# Editing a nanobody against a Nocardia acyl carrier protein

A helical phenylalanine, ringed by side chains from the binder's loops and framework, is the landmark of this site on an acyl carrier protein from Nocardia. The binder is a nanobody. Every structure and binding effect described here is computed, not measured.

Target: MTTKDFLLEYIAHAWLDGNGDGLSSDTPLLDLNIISSAEVFDLVHSIQAEFGIVVPFQEIKPDNFRSVDVIADLIDRLEKQ

Starting nanobody: AVQLQASGGGFVQPGGSLRLSCAASGFTFDDYIMGWFRQAPGKEREFVSYIVRRSGSAYYEDSVKGRFTISRDNSKNTVYLQMNSLRAEDTATYYCAALTFSVRTSSSEIYWGQGTQVTVSS

The predicted pose of the binder on its target:
């Protein structure tokens, strides 16, 4: 399962009742209120569990969570460290 | 104003235990996560553990897994770090931190408390 596939599936299951039909990797998650502030923290936990990484506090900011594309880029950067 | 007050540090022998507390005030408890970092003399501040305020999910740096436990008491706006099987390497100033994240304002902030000293020595 790719990073983007995991993220799309998780978001659809957690916050869209399993229906990801309208969700793409460039969907503006924060601007459309698909995920809230508190839900970002749950997403960070799931990312850490799935990919075995630690997301530093400095990386938990809106610019890094605007879309699945951006979140996947963050994960890729943290895995190479 | 946001305030984080860390306490519970002290002097302990190797193998001993300490419990740190960090009380938060000045912002809503629902909108943040809290964690612990530590800094030994001459070293960079390093991650120890954090807990998600709402869900209670916890995460740990590898060297403390199985020895440290983070927990929360939301009614007191407080997090705890139970430190067992302490080693000399755990000697550091321990800092409580909180991270807020706001979709509405498109912003995040990290708040740091004053440190509490933990010294593990025979």
């Amino acid at each position: 399962m790719t990073t983007k596939d995991f993220l799309l599936e998780y978001i659809a299951h957690a916050w869209l009742d399993g229906n990801g039909d309208g969700l793409s990797s460039d969907t503006p998650l924060l601007d459309l209120n698909i995920i809230s502030s508190a839900e970002v923290f749950d997403l960070v936990h799931s990312i850490q569990a799935e990919f075995g990484i630690v997301v530093p506090f400095q990386e938990i900011k809106p610019d890094n969570f605007r879309s699945v594309d951006v979140i996947a880029d963050l994960i890729d950067r943290l895995e190479k460290q | 104003a946001v305030q984080l007050q860390a306490s519970g540090g002290g002097f302990v022998q190797p193998g001993g235990s300490l419990r740190l507390s960090c009380a938060a005030s000045g912002f809503t408890f629902d909108d943040y996560i809290m964690g612990w970092f530590r800094q030994a003399p001459g070293k960079e501040r390093e991650f120890v553990s954090y807990i998600v305020r709402r869900s209670g999910s916890a995460y740990y740096e590898d060297s403390v897994k199985g020895r440290f436990t983070i927990s929360r008491d939301n009614s007191k706006n407080t997090v705890y770090l139970q430190m067992n099987s302490l080693r000399a390497e755990d000697t550091a100033t321990y800092y409580c931190a909180a991270l807020t994240f706001s979709v509405r304002t498109s912003s995040s902030e990290i708040y740091w408390g004053q440190g509490t000293q933990v010294t593990v020595s025979s």

Numbering runs sequentially along each chain, following no antibody scheme. Each design edits the best one so far, called the reference, which at first is the starting nanobody.

## F101W

Is F101W predicted to make a better, worse or equivalent binder? A worse one.

In CDR3, Phe101 nestles among the target's Ser37, Val40, Phe41, Ile60, Lys61 and Pro62, and its backbone hydrogen-bonds to Ser37. With tryptophan, no reliable binding arrangement emerges, perhaps because the larger ring overfills this pocket.

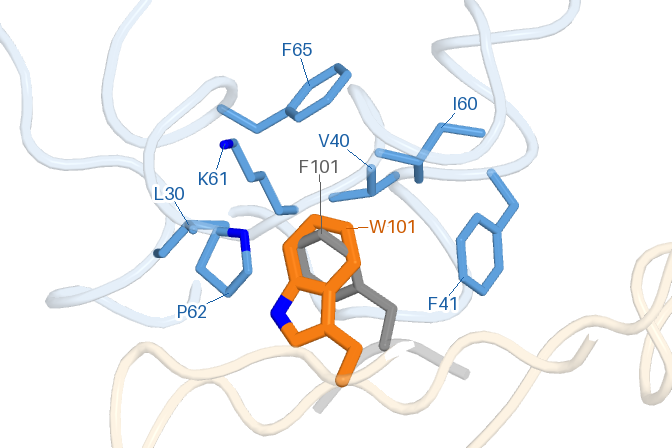
F101W near target Val40, Phe41, Ile60 and Pro62, with the old side chain gray, the new one orange and target residues blue. Here and below, any dashes link polar atoms that lie close in one sampled model; the text goes by what most predictions agree on, which may be fewer bonds.

## V103L

Does V103L send predicted binding up or down, or leave it flat? Far down.

Val103 of CDR3 rests against target Leu30 and Ser37, with a backbone hydrogen bond to the latter. The leucine design cannot be placed with confidence, suggesting little room for a longer, differently branched side chain.

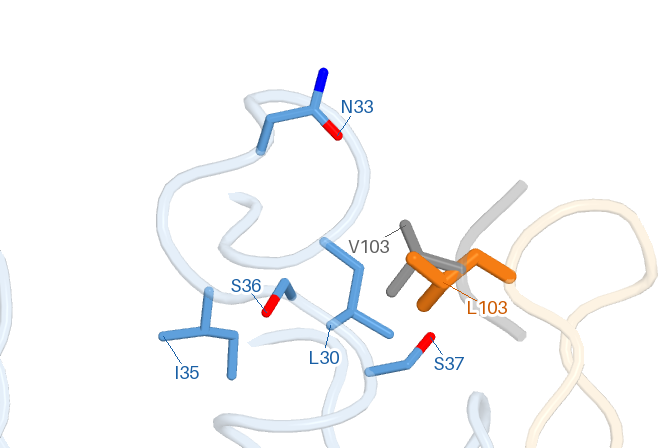
V103L laid onto the earlier design's pose, near target Leu30, Ser36 and Ser37.

## S106L

Does predicted binding rise after S106L? No, it stays about flat, and the reference stands.

Ser106 in CDR3 hydrogen-bonds to target Arg66, whereas leucine leans on target Leu30 and Pro62. Elsewhere, binder Tyr59 gains contact with target His45, while binder Arg54 loses its salt bridge to target Asp42. Gains and losses may cancel.

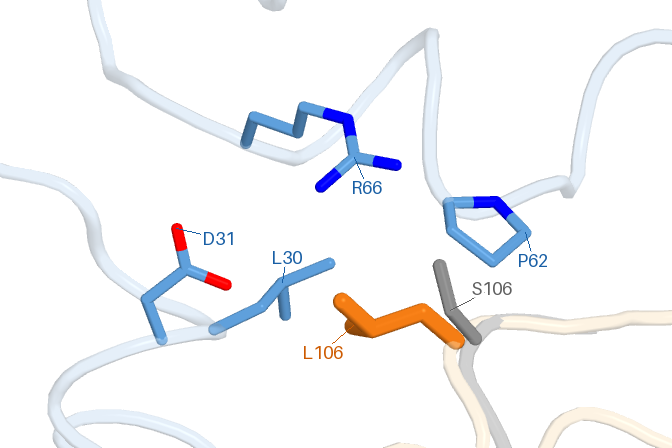
S106L near target Leu30, Pro62 and Arg66.

## S108R

Evaluate S108R: is the modelled binder better, worse or equivalent? Worse.

Ser108 of CDR3 hydrogen-bonds to the backbone of target Ile60 and touches Lys61. Arginine leaves the binding arrangement uncertain. It removes a short hydroxyl-bearing side chain and may bring positive charge too near that lysine.

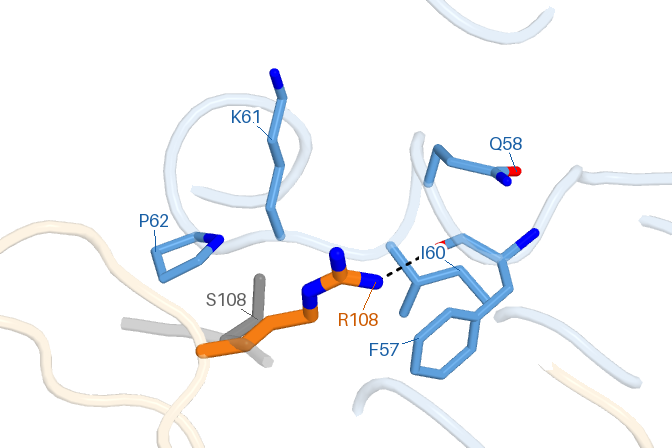
S108R near target Ile60 and Lys61.

## S106M

Up, down or flat: where does S106M take predicted binding? Up, and this design becomes the reference.

Methionine trades serine's hydrogen bond with target Arg66 for packing against target Leu30 and Asp31. Binder Asp31 and Tyr59 gain contact with target Phe41 and His45 respectively, while binder Arg54 loses its salt bridge. Since leucine brings no gain, methionine's flexible reach may matter more than hydrophobicity alone.

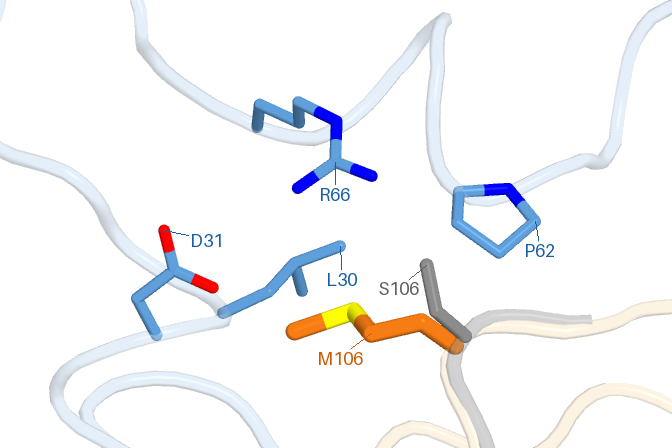
S106M near target Leu30, Asp31 and Arg66.

## V103T

Is binding expected to rise after V103T? No, it hardly moves, so valine stays.

Val103 touches target Leu30, Ser36 and Ser37 and hydrogen-bonds to Ser37 through its backbone. Threonine keeps only the Ser36 contact, so the contacts do not explain the tie. Unlike leucine, it shares valine's compact, beta-branched shape, which may be what counts.

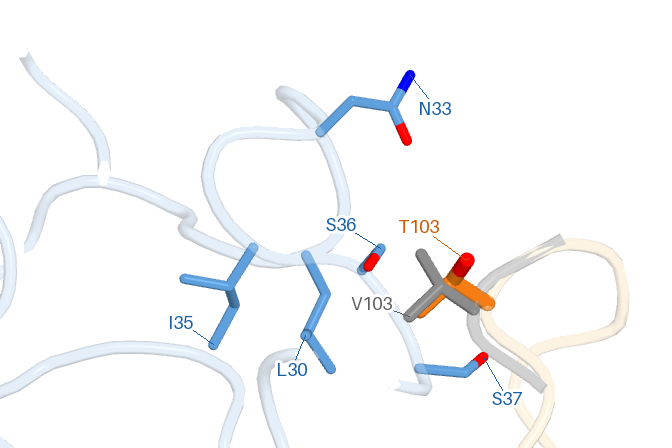
V103T near target Leu30, Ser36 and Ser37.

## F101S

Does F101S give a better, worse or equivalent predicted binder? A far worse one.

Serine removes the ring lodged among target Val40, Phe41, Ile60 and Pro62, and no dependable complex results. With tryptophan also losing, the pocket appears to suit a nonpolar ring of phenylalanine's size.

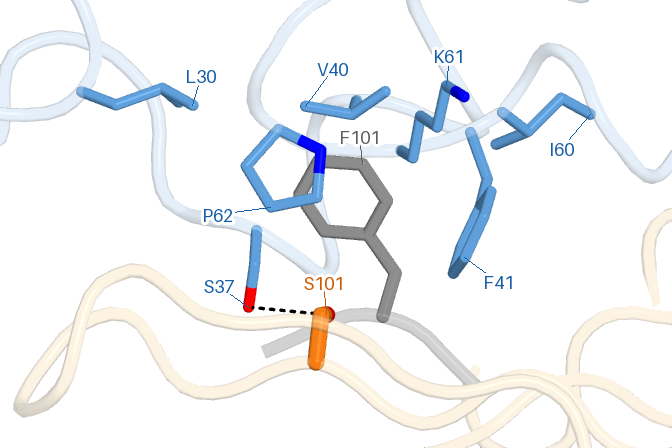
F101S near target Val40, Phe41, Ile60 and Pro62.

## G35Y

How does G35Y move computed binding: up, down or flat? Far up, and Tyr35 joins Met106 in the reference.

Gly35 in CDR1 only grazes target Phe57. Tyrosine packs against that ring, plausibly filling a gap with aromatic surface, while binder Ile33 and Tyr50 lose touch with it. Binder Tyr50 and Ser55 also gain hydrogen bonds to target His45 and Asp42 respectively, which may contribute.

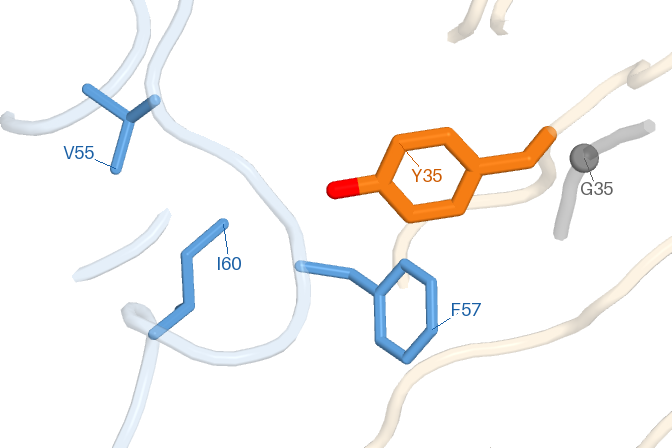
G35Y near target Val55, Phe57 and Ile60.

## M106P

Does modelled binding rise after M106P? No, it falls.

In the current reference, Met106 lies against target Leu30 and Pro62. Proline instead makes a backbone-to-backbone hydrogen bond with target Asp63. Binder Thr105 gains a hydrogen bond to target Arg66, but binder Phe101 and Val103 lose theirs to target Ser37. Proline's rigidity may reshape CDR3 at the expense of its other contacts.

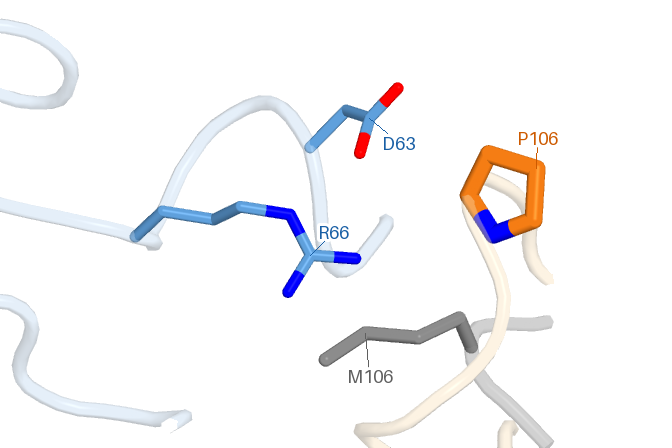
M106P with the old binder laid onto the new pose, near target Asp63 and Arg66.

## Y50R

Evaluate Y50R: is the predicted binder better, worse or equivalent? Far worse.

Tyr50 in CDR2 hydrogen-bonds to target His45 and Gln48 and rests on the glutamine. The arginine design settles into no trustworthy arrangement. Although arginine can donate hydrogen bonds, its length and charge may not suit this patch.

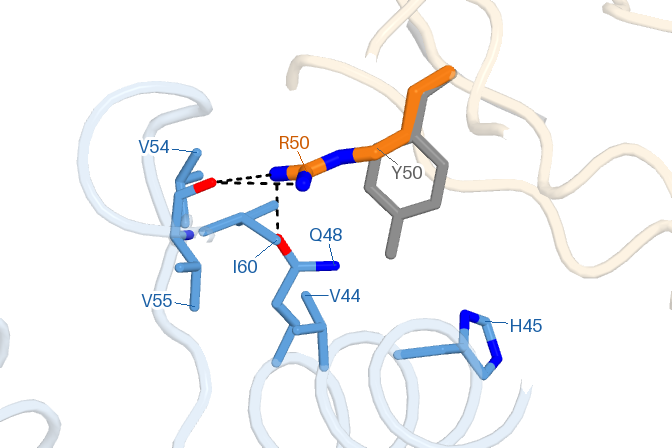
Y50R near target Val44, His45 and Gln48.

## I33G

Is predicted binding up, down or flat with I33G? Sharply down.

Ile33 in CDR1 presses against target Phe41. With glycine, the nanobody's placement becomes uncertain, possibly because this nonpolar contact disappears and the loop loosens.

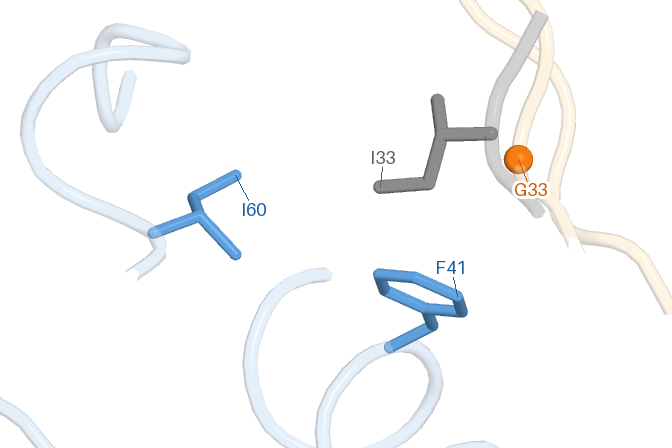
I33G laid onto the earlier design's pose, near target Phe41 and Ile60.

## I33W

Does computed binding rise after I33W? No, it falls steeply.

Tryptophan keeps isoleucine's contact with target Phe41 and reaches target Val44 and Ile60, while binder Arg54 regains its salt bridge to target Asp42. These added contacts do not explain the loss, though the bulky ring may strain the fit.

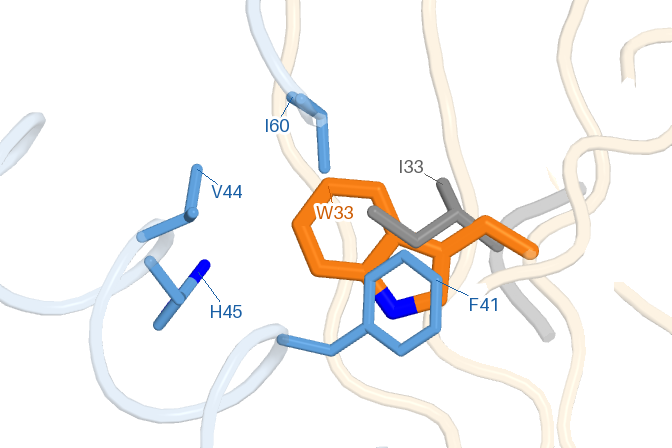
I33W near target Phe41, Val44 and Ile60.

## M106G

Is M106G expected to make a better, worse or equivalent binder? A worse one.

Where methionine meets target Leu30 and Pro62, glycine merely brushes Pro62, and binder Val103 loses contact with target Ser36. Reduced packing and a floppier loop are likely costs.

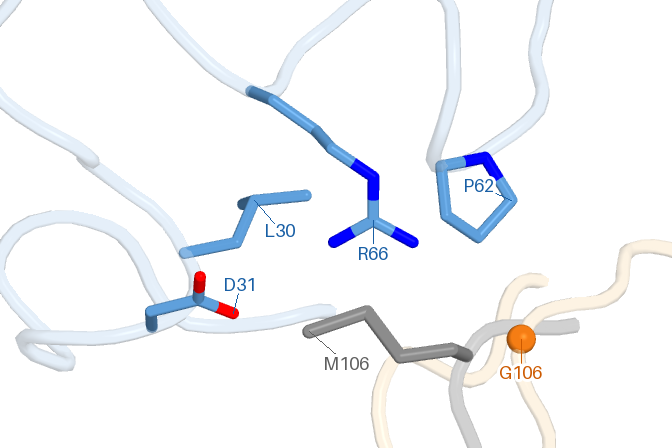
M106G near target Leu30 and Pro62.

## Y50L

Up, down or flat: what does Y50L do to predicted binding? It goes down.

Leucine's side chain cannot make tyrosine's hydrogen bonds to target His45 and Gln48, and it scarcely reaches Gln48. Binder Ser55 also loses its hydrogen bond to target Asp42. A purely nonpolar residue seems a poor partner for these polar neighbours.

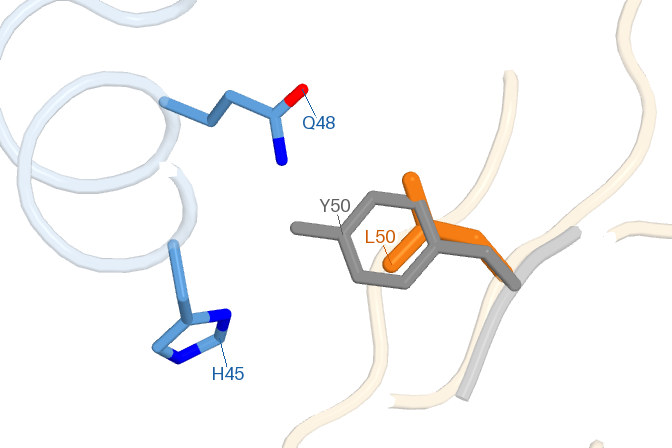
Y50L near target His45 and Gln48.

## Y50S

Does predicted binding rise after Y50S? Yes, it rises, and Ser50 enters the reference.

Serine keeps the hydrogen bond to target His45 but lets go of Gln48. That histidine gains packing from binder Ile33 and a hydrogen bond from binder Ser57, although some packing elsewhere is lost. Given the arginine and leucine results, a neutral hydroxyl seems useful, and a smaller residue may let its neighbours settle better.

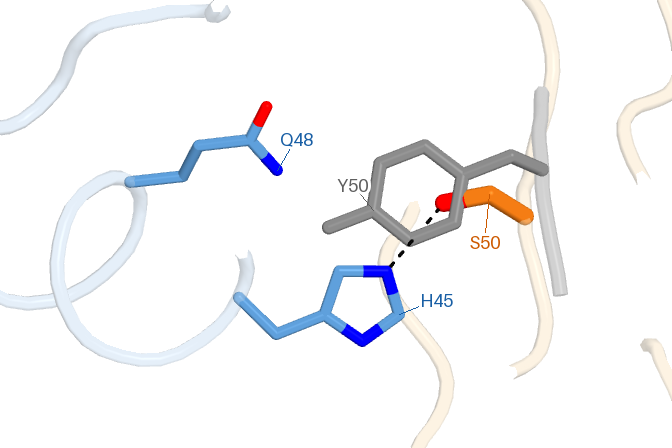
Y50S near target His45 and Gln48.

## I33H

Evaluate I33H: is the modelled binder better, worse or equivalent? Far worse.

Ile33 now touches target Phe41 and His45, whereas histidine yields no convincing complex. Together with glycine and tryptophan, this suggests a need for a medium-sized aliphatic side chain.

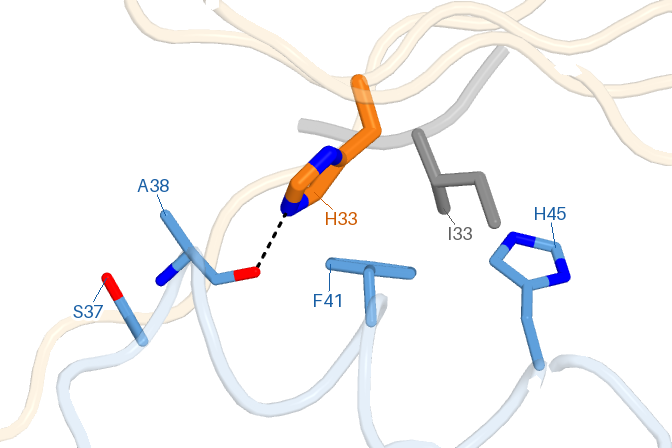
I33H near target Phe41 and His45.

## G35Y+Y50S+S106M

The best design overall carries G35Y+Y50S+S106M. It is predicted to bind far better than the starting nanobody, and its interface is modelled with confidence.

Final nanobody: AVQLQASGGGFVQPGGSLRLSCAASGFTFDDYIMYWFRQAPGKEREFVSSIVRRSGSAYYEDSVKGRFTISRDNSKNTVYLQMNSLRAEDTATYYCAALTFSVRTMSSEIYWGQGTQVTVSS

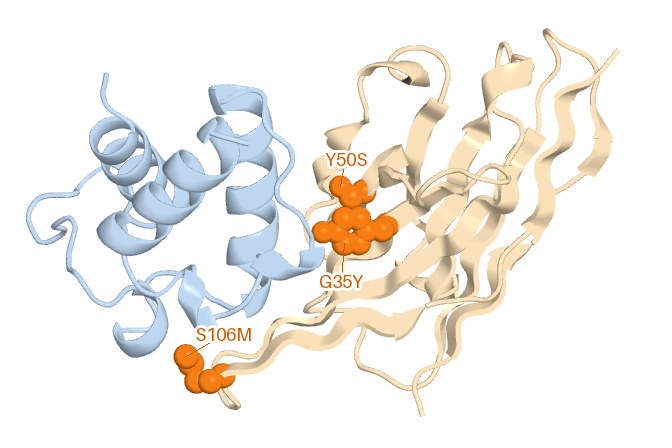
The final complex, with the target pale blue, the binder pale orange and the side chains of G35Y+Y50S+S106M as orange spheres.

## What this target wants

The predictions favor closely fitted packing around the target's Phe41 and Phe57. Binder Phe101 fills the pocket beside target Phe41, and binder Ile33 covers that same ring. Binder Tyr35, the source of the largest gain, meets target Phe57 alongside the binder's Phe37, Ile110 and Trp112.

Around this core, they favor small hydroxyl-bearing residues at binder positions 50 and 108, facing target His45 and the Ile60 backbone respectively. Position 103 suits compact valine or threonine, and position 106 suits flexible methionine.

The binder edits they argue against are tryptophan or serine at 101; glycine, tryptophan or histidine at 33; leucine at 50 or 103; arginine at 50 or 108; and proline or glycine at 106. Here, side-chain fit appears to matter more to predicted binding than simply adding contacts.